# Fitting a nanobody to the end of a helix in a DUF59 protein

A few exposed leucines among charged side chains pose an awkward chemical problem. A binder has to cover the greasy patch while leaving the nearby acids and lysines either in water or paired with suitable partners. Here the patch lies where a helix runs into a loop on a DUF59 domain-containing protein from unclassified Candidatus Peregrinibacteria, and the binder is a nanobody (VHH).

Target sequence: MPAKKTKTSKAKKEFPRPKAQRTEPYWKELNKVIDPELNIGLVDLGLIYDIDVRKDGSAVVVMTLTTPSCPVGPQLISDVEDKMLLQKDIKKVCTEIVWDPFWSDEMVDPAIKAMIWGD

Starting nanobody: QVQLVESGGGLVRTGGSLRLSCAASGSISSNRFTKWYRQAPGLQREWIATIYNNVLIKYASSVEGRFTGSRENEETVYLYLNNLEPEDTAVYYCEVIIKSTGESYWGQGTQVTVSS

Computed backbone of the complex, before any changes:
């Protein structure tokens, strides 16, 4: 039986979760939360790194901000939590703010990036 | 004492309308989400709507366009049921979830019966 590529005990999921692996409906719903400075949905902007929903209705949203000093950060976090709590099976939400990797414009959805910064 | 009371159920003809209410009393935080469910005889309970305020609302596809939620004061959330069909016959329940803690409270249910 081939060993799973078991990393060291500190091995972590890689963030952001690859787009092909985002099968849950919550990604579309969180993309309805708009960053007010850039006017782009948070999933398209690349700010949502992972969504983990358990059968008991608890959810953890792993996300980042464009900078650590983002003045709208607290409101975005609250908006993410509110959007999740609207969902059918969600009863409790926690957000986890991470800085590894730091956000960059390379994380923006390619179609959106082309539209906003394209040639 | 904390109490949730659903009301507004009753008997109505096909095509008719009802207004359900979910009233929270006592020390329940007003920063809360109200979820509506229904359970028809012999079926599993079905989520139908979640309401935070008059802007943050989500509906199940089975009722979207016919049912409208609103929060008209700190204590009461309404669910307006329009264009009712016999298939909407069920006991309707509200659940309140406190945003800060995830604690939930349930009402006892109100019967909606839609006749042909």
């Amino acid at each position: 039986m081939p060993a799973k590529k078991t990393k060291t005990s500190k091995a972590k999921k890689e963030f952001p979760r690859p787009k092909a692996q985002r099968t849950e409906p919550y990604w579309k719903e969180l993309n309805k939360v708009i960053d007010p400075e850039l006017n782009i949905g948070l999933v398209d902007l690349g700010l949502i790194y992972d969504i983990d929903v358990r059968k008991d209705g608890s959810a953890v949203v792993v996300m980042t901000l464009t900078t650590p000093s983002c003045p709208v950060g607290p409101q975005l976090i609250s908006d993410v939590e509110d959007k999740m709590l609207l969902q059918k099976d969600i009863k409790k939400v926690c957000t986890e703010i991470v800085w590894d990797p730091f956000w960059s414009d390379e994380m923006v959805d390619p179609a959106i990036k082309a539209m906003i910064w394209g040639d | 004492q904390v109490q949730l009371v659903e009301s507004g159920g009753g008997l109505v003809r096909t095509g008719g309308s009802l207004r359900l209410s979910c009233a929270a009393s006592g020390s329940i935080s007003s920063n809360r989400f109200t979820k509506w469910y229904r359970q028809a005889p012999g079926l599993q309970r079905e989520w139908i709507a979640t309401i935070y305020n008059n802007v943050l609302i989500k509906y199940a596809s089975s009722v979207e366009g016919r049912f409208t939620g609103s929060r008209e004061n700190e204590e009461t959330v309404y669910l307006y049921l329009n264009n009712l069909e016999p298939e909407d016959t069920a006991v309707y329940y509200c659940e309140v979830i406190i945003k800060s803690t995830g604690e939930s409270y349930w009402g006892q249910g109100t019967q909606v019966t839609v006749s042909s």

All structures and outcomes here are predictions of a structural model, plausible but untested by experiment. Numbering runs sequentially along each chain rather than following an antibody scheme.

At the start, the nanobody's F33, T50, L56 and K58 surround the target's L86, and F33 also covers target L85. Nanobody K35 hydrogen-bonds to the target backbone where the helix ends, while framework W47 rests against target K88. Salt bridges join nanobody K58, E95 and K99 to target E29, K91 and D82, respectively.

Every mutation is in the nanobody. Each mutant is built on and compared with the baseline, the best design up to that point.

## G to Y at position 102

Changing G to Y at position 102, in CDR3, has a strongly negative predicted effect. The glycine only grazes the target's K91, and with tyrosine the model cannot place the nanobody reliably. The loop may lack room for a ring, or may need a backbone shape that glycine adopts most easily.

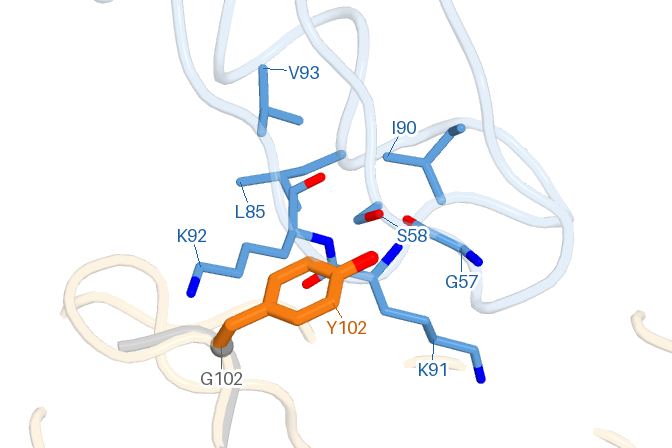
G to Y at position 102, overlaid on the baseline pose near target I90, K91 and K92, with the old side chain gray, the new one orange and target residues blue. Only one of the repeated predictions is pictured each time, with dashes for its possible hydrogen bonds; the text follows the consensus of the predictions, so the two can differ.

## F to V at position 33

With F to V at position 33, in CDR1, the mutant scores far below the baseline. The phenylalanine lies against target D82, L85 and L86, whereas the valine mutant has no dependable binding mode. Valine is also hydrophobic, but is probably too short to cover that surface.

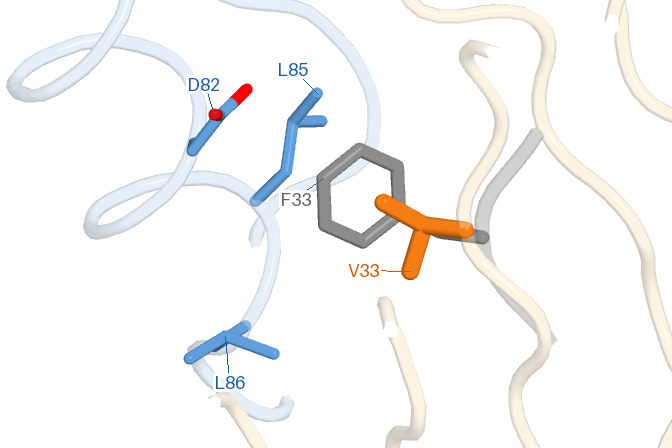
F to V at position 33, beside target D82, L85 and L86.

## I to M at position 57 and K to W at position 58

Two CDR2 mutations, I to M at position 57 and K to W at position 58, together rank far worse. I57 hardly reaches target L86, while K58 contacts target L86 and Q87 and pairs with E29. The mutant's placement is uncertain. Tryptophan removes a charge and adds bulk, but the methionine could share the blame.

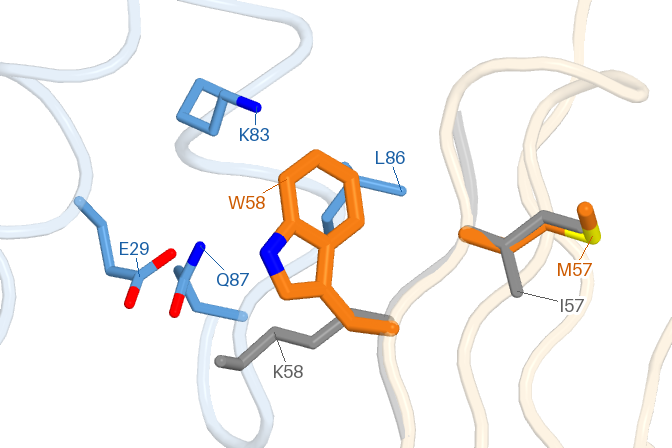
I to M at position 57 and K to W at position 58, overlaid on the baseline pose near target E29, L86 and Q87.

## F to Y at position 33 and I to V at position 97

The mutant with F to Y at position 33 and I to V at position 97 underperforms badly in silico. Both mutations look conservative, yet no convincing complex forms. A hydroxyl may be unwelcome beside the target's leucines, or valine may lose the contact that I97, in CDR3, makes with target K91.

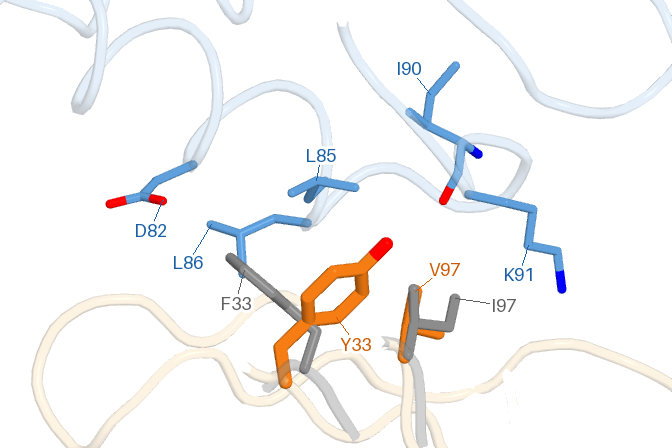
F to Y at position 33 and I to V at position 97, overlaid on the baseline pose near target L85, L86 and K91.

## L to W at position 56 and I to K at position 97

Combining L to W at position 56 with I to K at position 97 comes out far behind in the prediction. L56, in CDR2, lies against target D82 and L86, and I97 against K91. With the mutant's position unresolved, a crowded tryptophan and repulsion between neighboring lysines are both plausible causes.

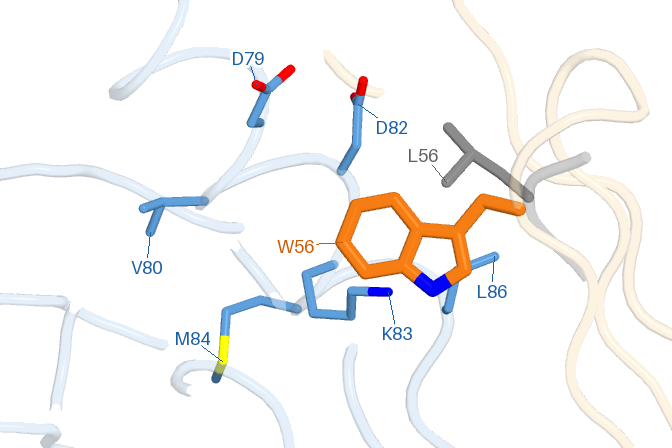
L to W at position 56, overlaid on the baseline pose near target D82, K83 and L86.

## K to Y at position 35 and G to L at position 102

The predicted effect of K to Y at position 35 with G to L at position 102 is sharply negative. K35, in CDR1, hydrogen-bonds to the backbone of target L85, Q87 and I90. An ammonium group suits the free carbonyls at a helix end, and tyrosine cannot reproduce it. The model finds no trustworthy arrangement, though losing G102 might alone account for that.

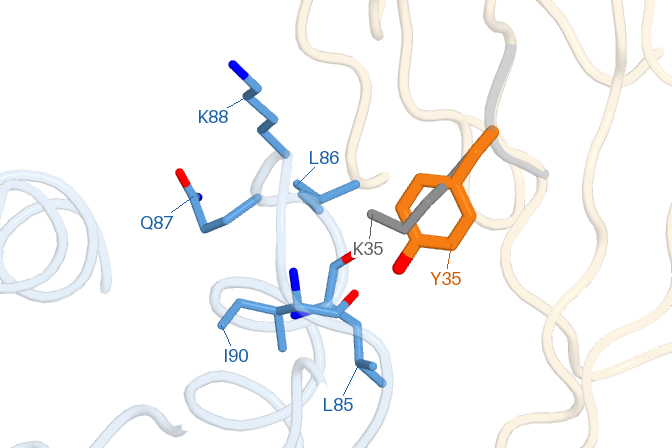
K to Y at position 35, overlaid on the baseline pose near target L85, Q87 and I90.

## K to L at position 99

Mutating K to L at position 99, in CDR3, ranks far worse. The lysine forms a salt bridge with target D82 and a hydrogen bond with S78. Leucine can do neither, and the mutant does not dock reliably, suggesting that this acidic side of the helix needs a charged or polar partner.

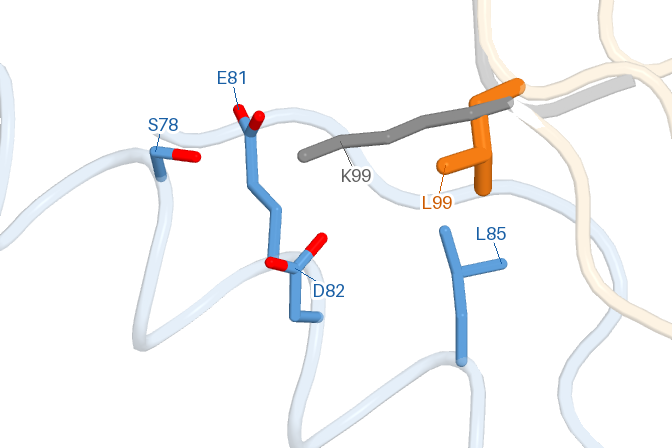
K to L at position 99, overlaid on the baseline pose near target S78, E81 and D82.

## F to R at position 33 and T to G at position 50

Together, F to R at position 33 and T to G at position 50 score far below the baseline. T50, in CDR2, touches target L86 and hydrogen-bonds to its backbone. Glycine removes that side chain while arginine brings charge to the leucine patch, so either could explain why no clear binding mode emerges.

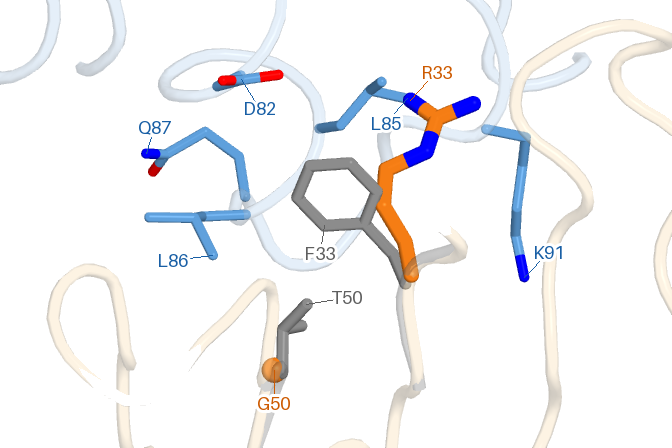
F to R at position 33 and T to G at position 50, overlaid on the baseline pose near target D82, L85 and L86.

## S to D at position 104

With S to D at position 104, in CDR3, the mutant outperforms the baseline in silico and replaces it. Neither residue makes a persistent contact with the target, so the contacts do not explain the gain. Longer-range attraction to the target's lysines is one possibility.

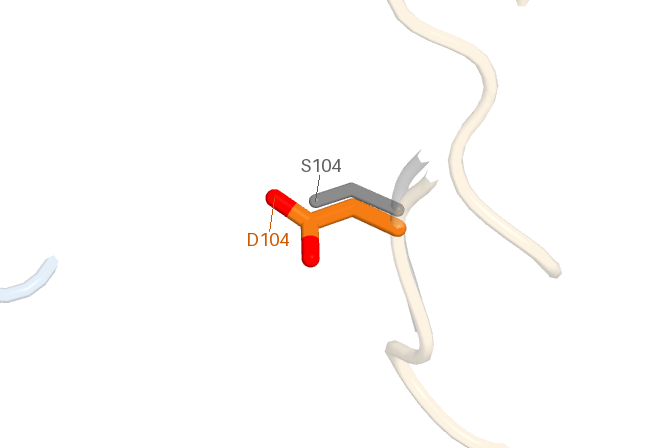
S to D at position 104, with no target residue close enough to be drawn.

## K to Y at position 58 and S to R at position 100

The pair K to Y at position 58 and S to R at position 100 comes out ahead in the prediction, and both are carried forward. Tyrosine trades the salt bridge with target E29 for a hydrogen bond, rests against that glutamate, and still contacts L86 and Q87. Position 100, in CDR3, has no lasting target contact before or after. A ring with a polar tip seems suited to this mixed surface, but neither mutation is tested alone.

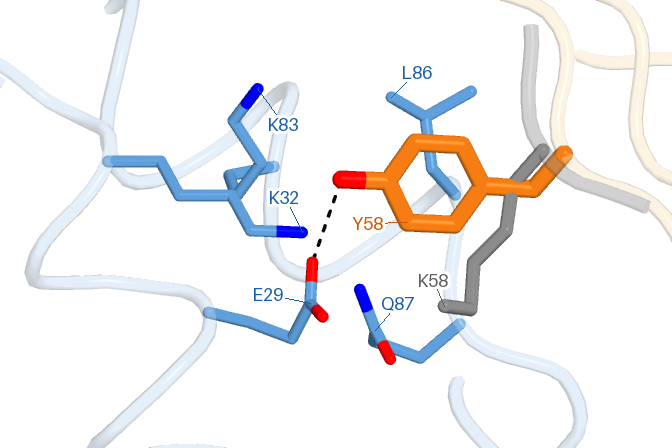
K to Y at position 58, beside target E29, L86 and Q87.

## T to Y at position 50

Changing T to Y at position 50 ranks far worse. Threonine fits against target L86 and bonds to its backbone, whereas the tyrosine mutant cannot be positioned with confidence. Tyrosine keeps a hydroxyl but carries it much farther out, probably too far for this close fit.

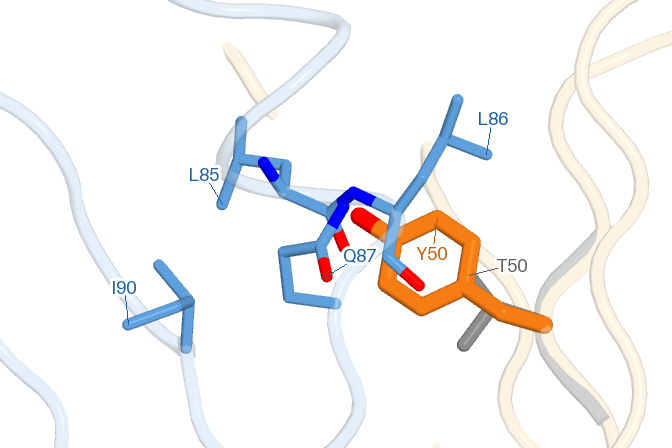
T to Y at position 50, overlaid on the baseline pose near target L85, L86 and Q87.

## Y to L at position 52 and L to N at position 56

For Y to L at position 52 with L to N at position 56, both in CDR2, the predicted effect is positive, making this the new baseline. Y52 only brushes target D82 and L86, but L52 sits firmly against both. N56 keeps the contact with L86.

The surroundings adjust too. Nanobody F33 leaves target D82 and L86 and gains K91, nanobody D104 forms a salt bridge with that same lysine, and nanobody K99 loses its hydrogen bond to target S78. The gain may reflect this whole rearrangement.

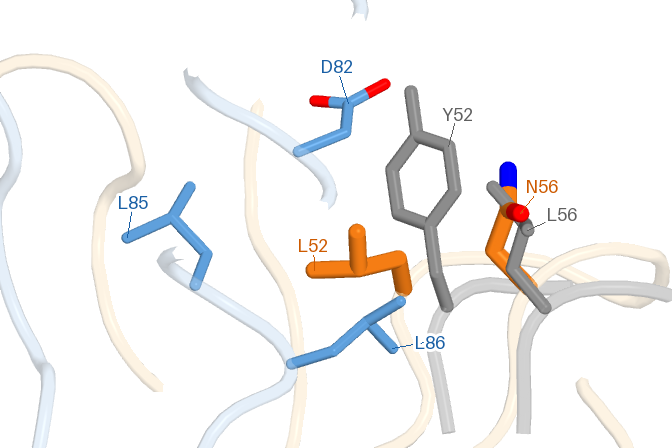
Y to L at position 52 and L to N at position 56, beside target D82, L85 and L86.

## K to R at position 35 and E to R at position 95

The mutant carrying K to R at position 35 and E to R at position 95 underperforms by a wide margin in silico. E95, in CDR3, contacts target K91 and forms a salt bridge with it, so arginine sets like charges together. At position 35, arginine keeps the charge but may fit the target's backbone carbonyls poorly. No reliable complex is predicted, and the two effects cannot be separated.

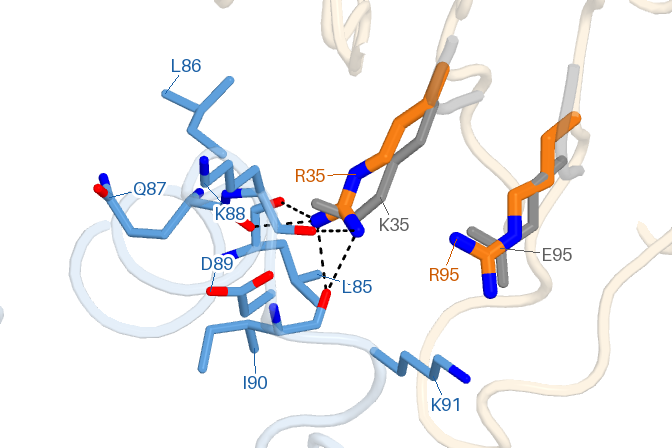
K to R at position 35 and E to R at position 95, beside target L85, Q87, I90 and K91.

## G to W at position 102

A mutation from G to W at position 102 scores far below the baseline. The glycine now skims target K91 and K92, and tryptophan leaves the docking uncertain. As with tyrosine, limited room or a need for glycine's flexibility could be responsible.

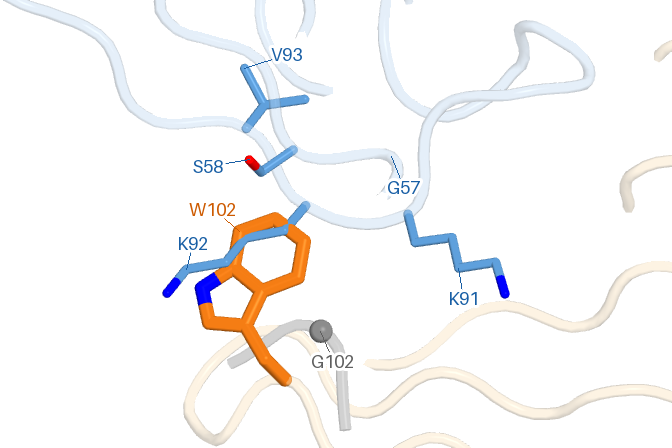
G to W at position 102, overlaid on the baseline pose near target K91, K92 and V93.

## L to S at position 52

Changing L to S at position 52 comes out far behind in the prediction. Serine loses target D82 and scarcely reaches L86. Nanobody F33 returns to those residues and leaves target K91, which also loses its salt bridge with nanobody D104. Because N56 is still present, this points to leucine as a support for the rearranged interface, apparently fitting where serine is too small and tyrosine sits loosely.

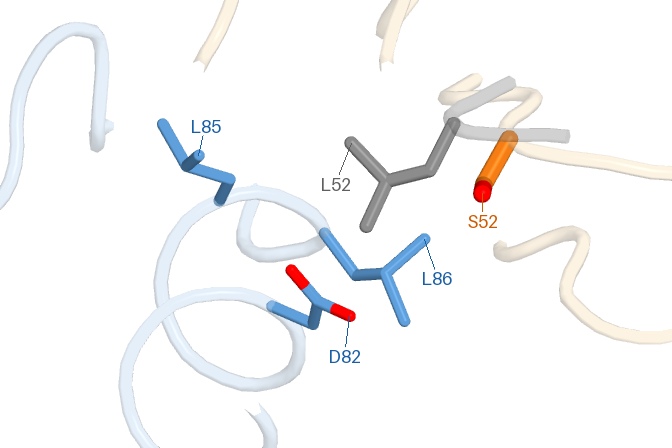
L to S at position 52, beside target D82, L85 and L86.

## Y to Q at position 58

With Y to Q at position 58, the mutant ranks about level with the baseline, which keeps its tyrosine. Glutamine gives up target E29, retains L86 and hydrogen-bonds to Q87, while nanobody E95 loses some close contact with target K91. Neither the ring nor the bond to E29 seems essential.

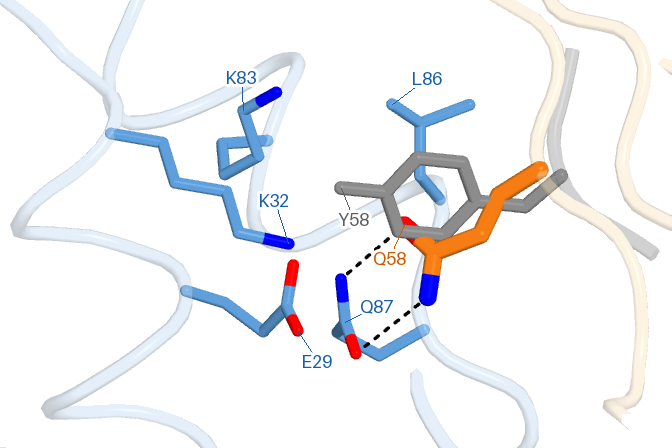
Y to Q at position 58, beside target E29, L86 and Q87.

## I to F at position 57 and E to A at position 95

The predicted effect of I to F at position 57 with E to A at position 95 is strongly negative. I57 is marginal to target L86, whereas E95 pairs directly with target K91. Losing that salt bridge is a plausible reason the model settles on no clear complex, although the phenylalanine may contribute.

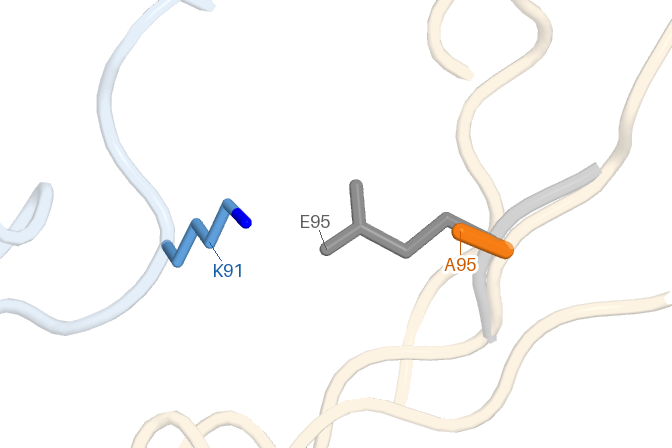
E to A at position 95, overlaid on the baseline pose near target K91.

## F to L at position 33 and G to D at position 102

Combining F to L at position 33 with G to D at position 102 ranks far worse. The nanobody adopts a different pose: where F33 covers target L85 and K91, L33 meets distant M115, and D102 has no stable target partner. Either mutation could be undermining the original arrangement.

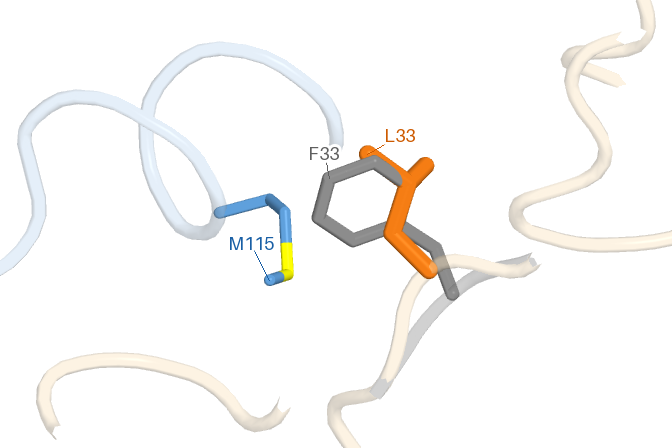
F to L at position 33, with the baseline nanobody overlaid on the new pose near target M115.

## What the predictions favor

The best design carries Y to L at position 52, L to N at position 56, K to Y at position 58, S to R at position 100 and S to D at position 104. It ranks far better than the starting nanobody and its interface is confidently modelled, though real binding remains untested.

Final nanobody: QVQLVESGGGLVRTGGSLRLSCAASGSISSNRFTKWYRQAPGLQREWIATILNNVNIYYASSVEGRFTGSRENEETVYLYLNNLEPEDTAVYYCEVIIKRTGEDYWGQGTQVTVSS

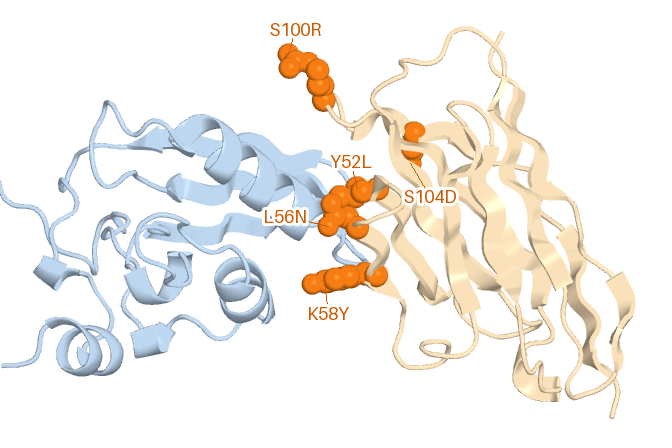
The whole final complex, with the target pale blue, the nanobody pale orange and side chains that differ from the start as orange spheres.

The predictions favor closely fitted cover for the target's leucines: phenylalanine at nanobody position 33 over L85, and leucine at 52 and a compact threonine at 50 against L86. Nearby, position 56 accommodates asparagine, and position 58 accepts tyrosine or glutamine, both able to touch target L86 while offering a hydrogen bond.

Around this patch, they favor complementary charges. Nanobody K35 meets the target backbone at the helix end, and K99 pairs with target D82. Target K91 is held by nanobody E95 and D104, with F33 and I97 alongside. The evidence for K35, E95 and I97 is less direct, since each is mutated only in pairs.

The changes to avoid, by these predictions, are shrinking the side chains at nanobody positions 33 and 52, putting a large ring at 50, making 99 hydrophobic, and replacing G102, especially with an aromatic residue.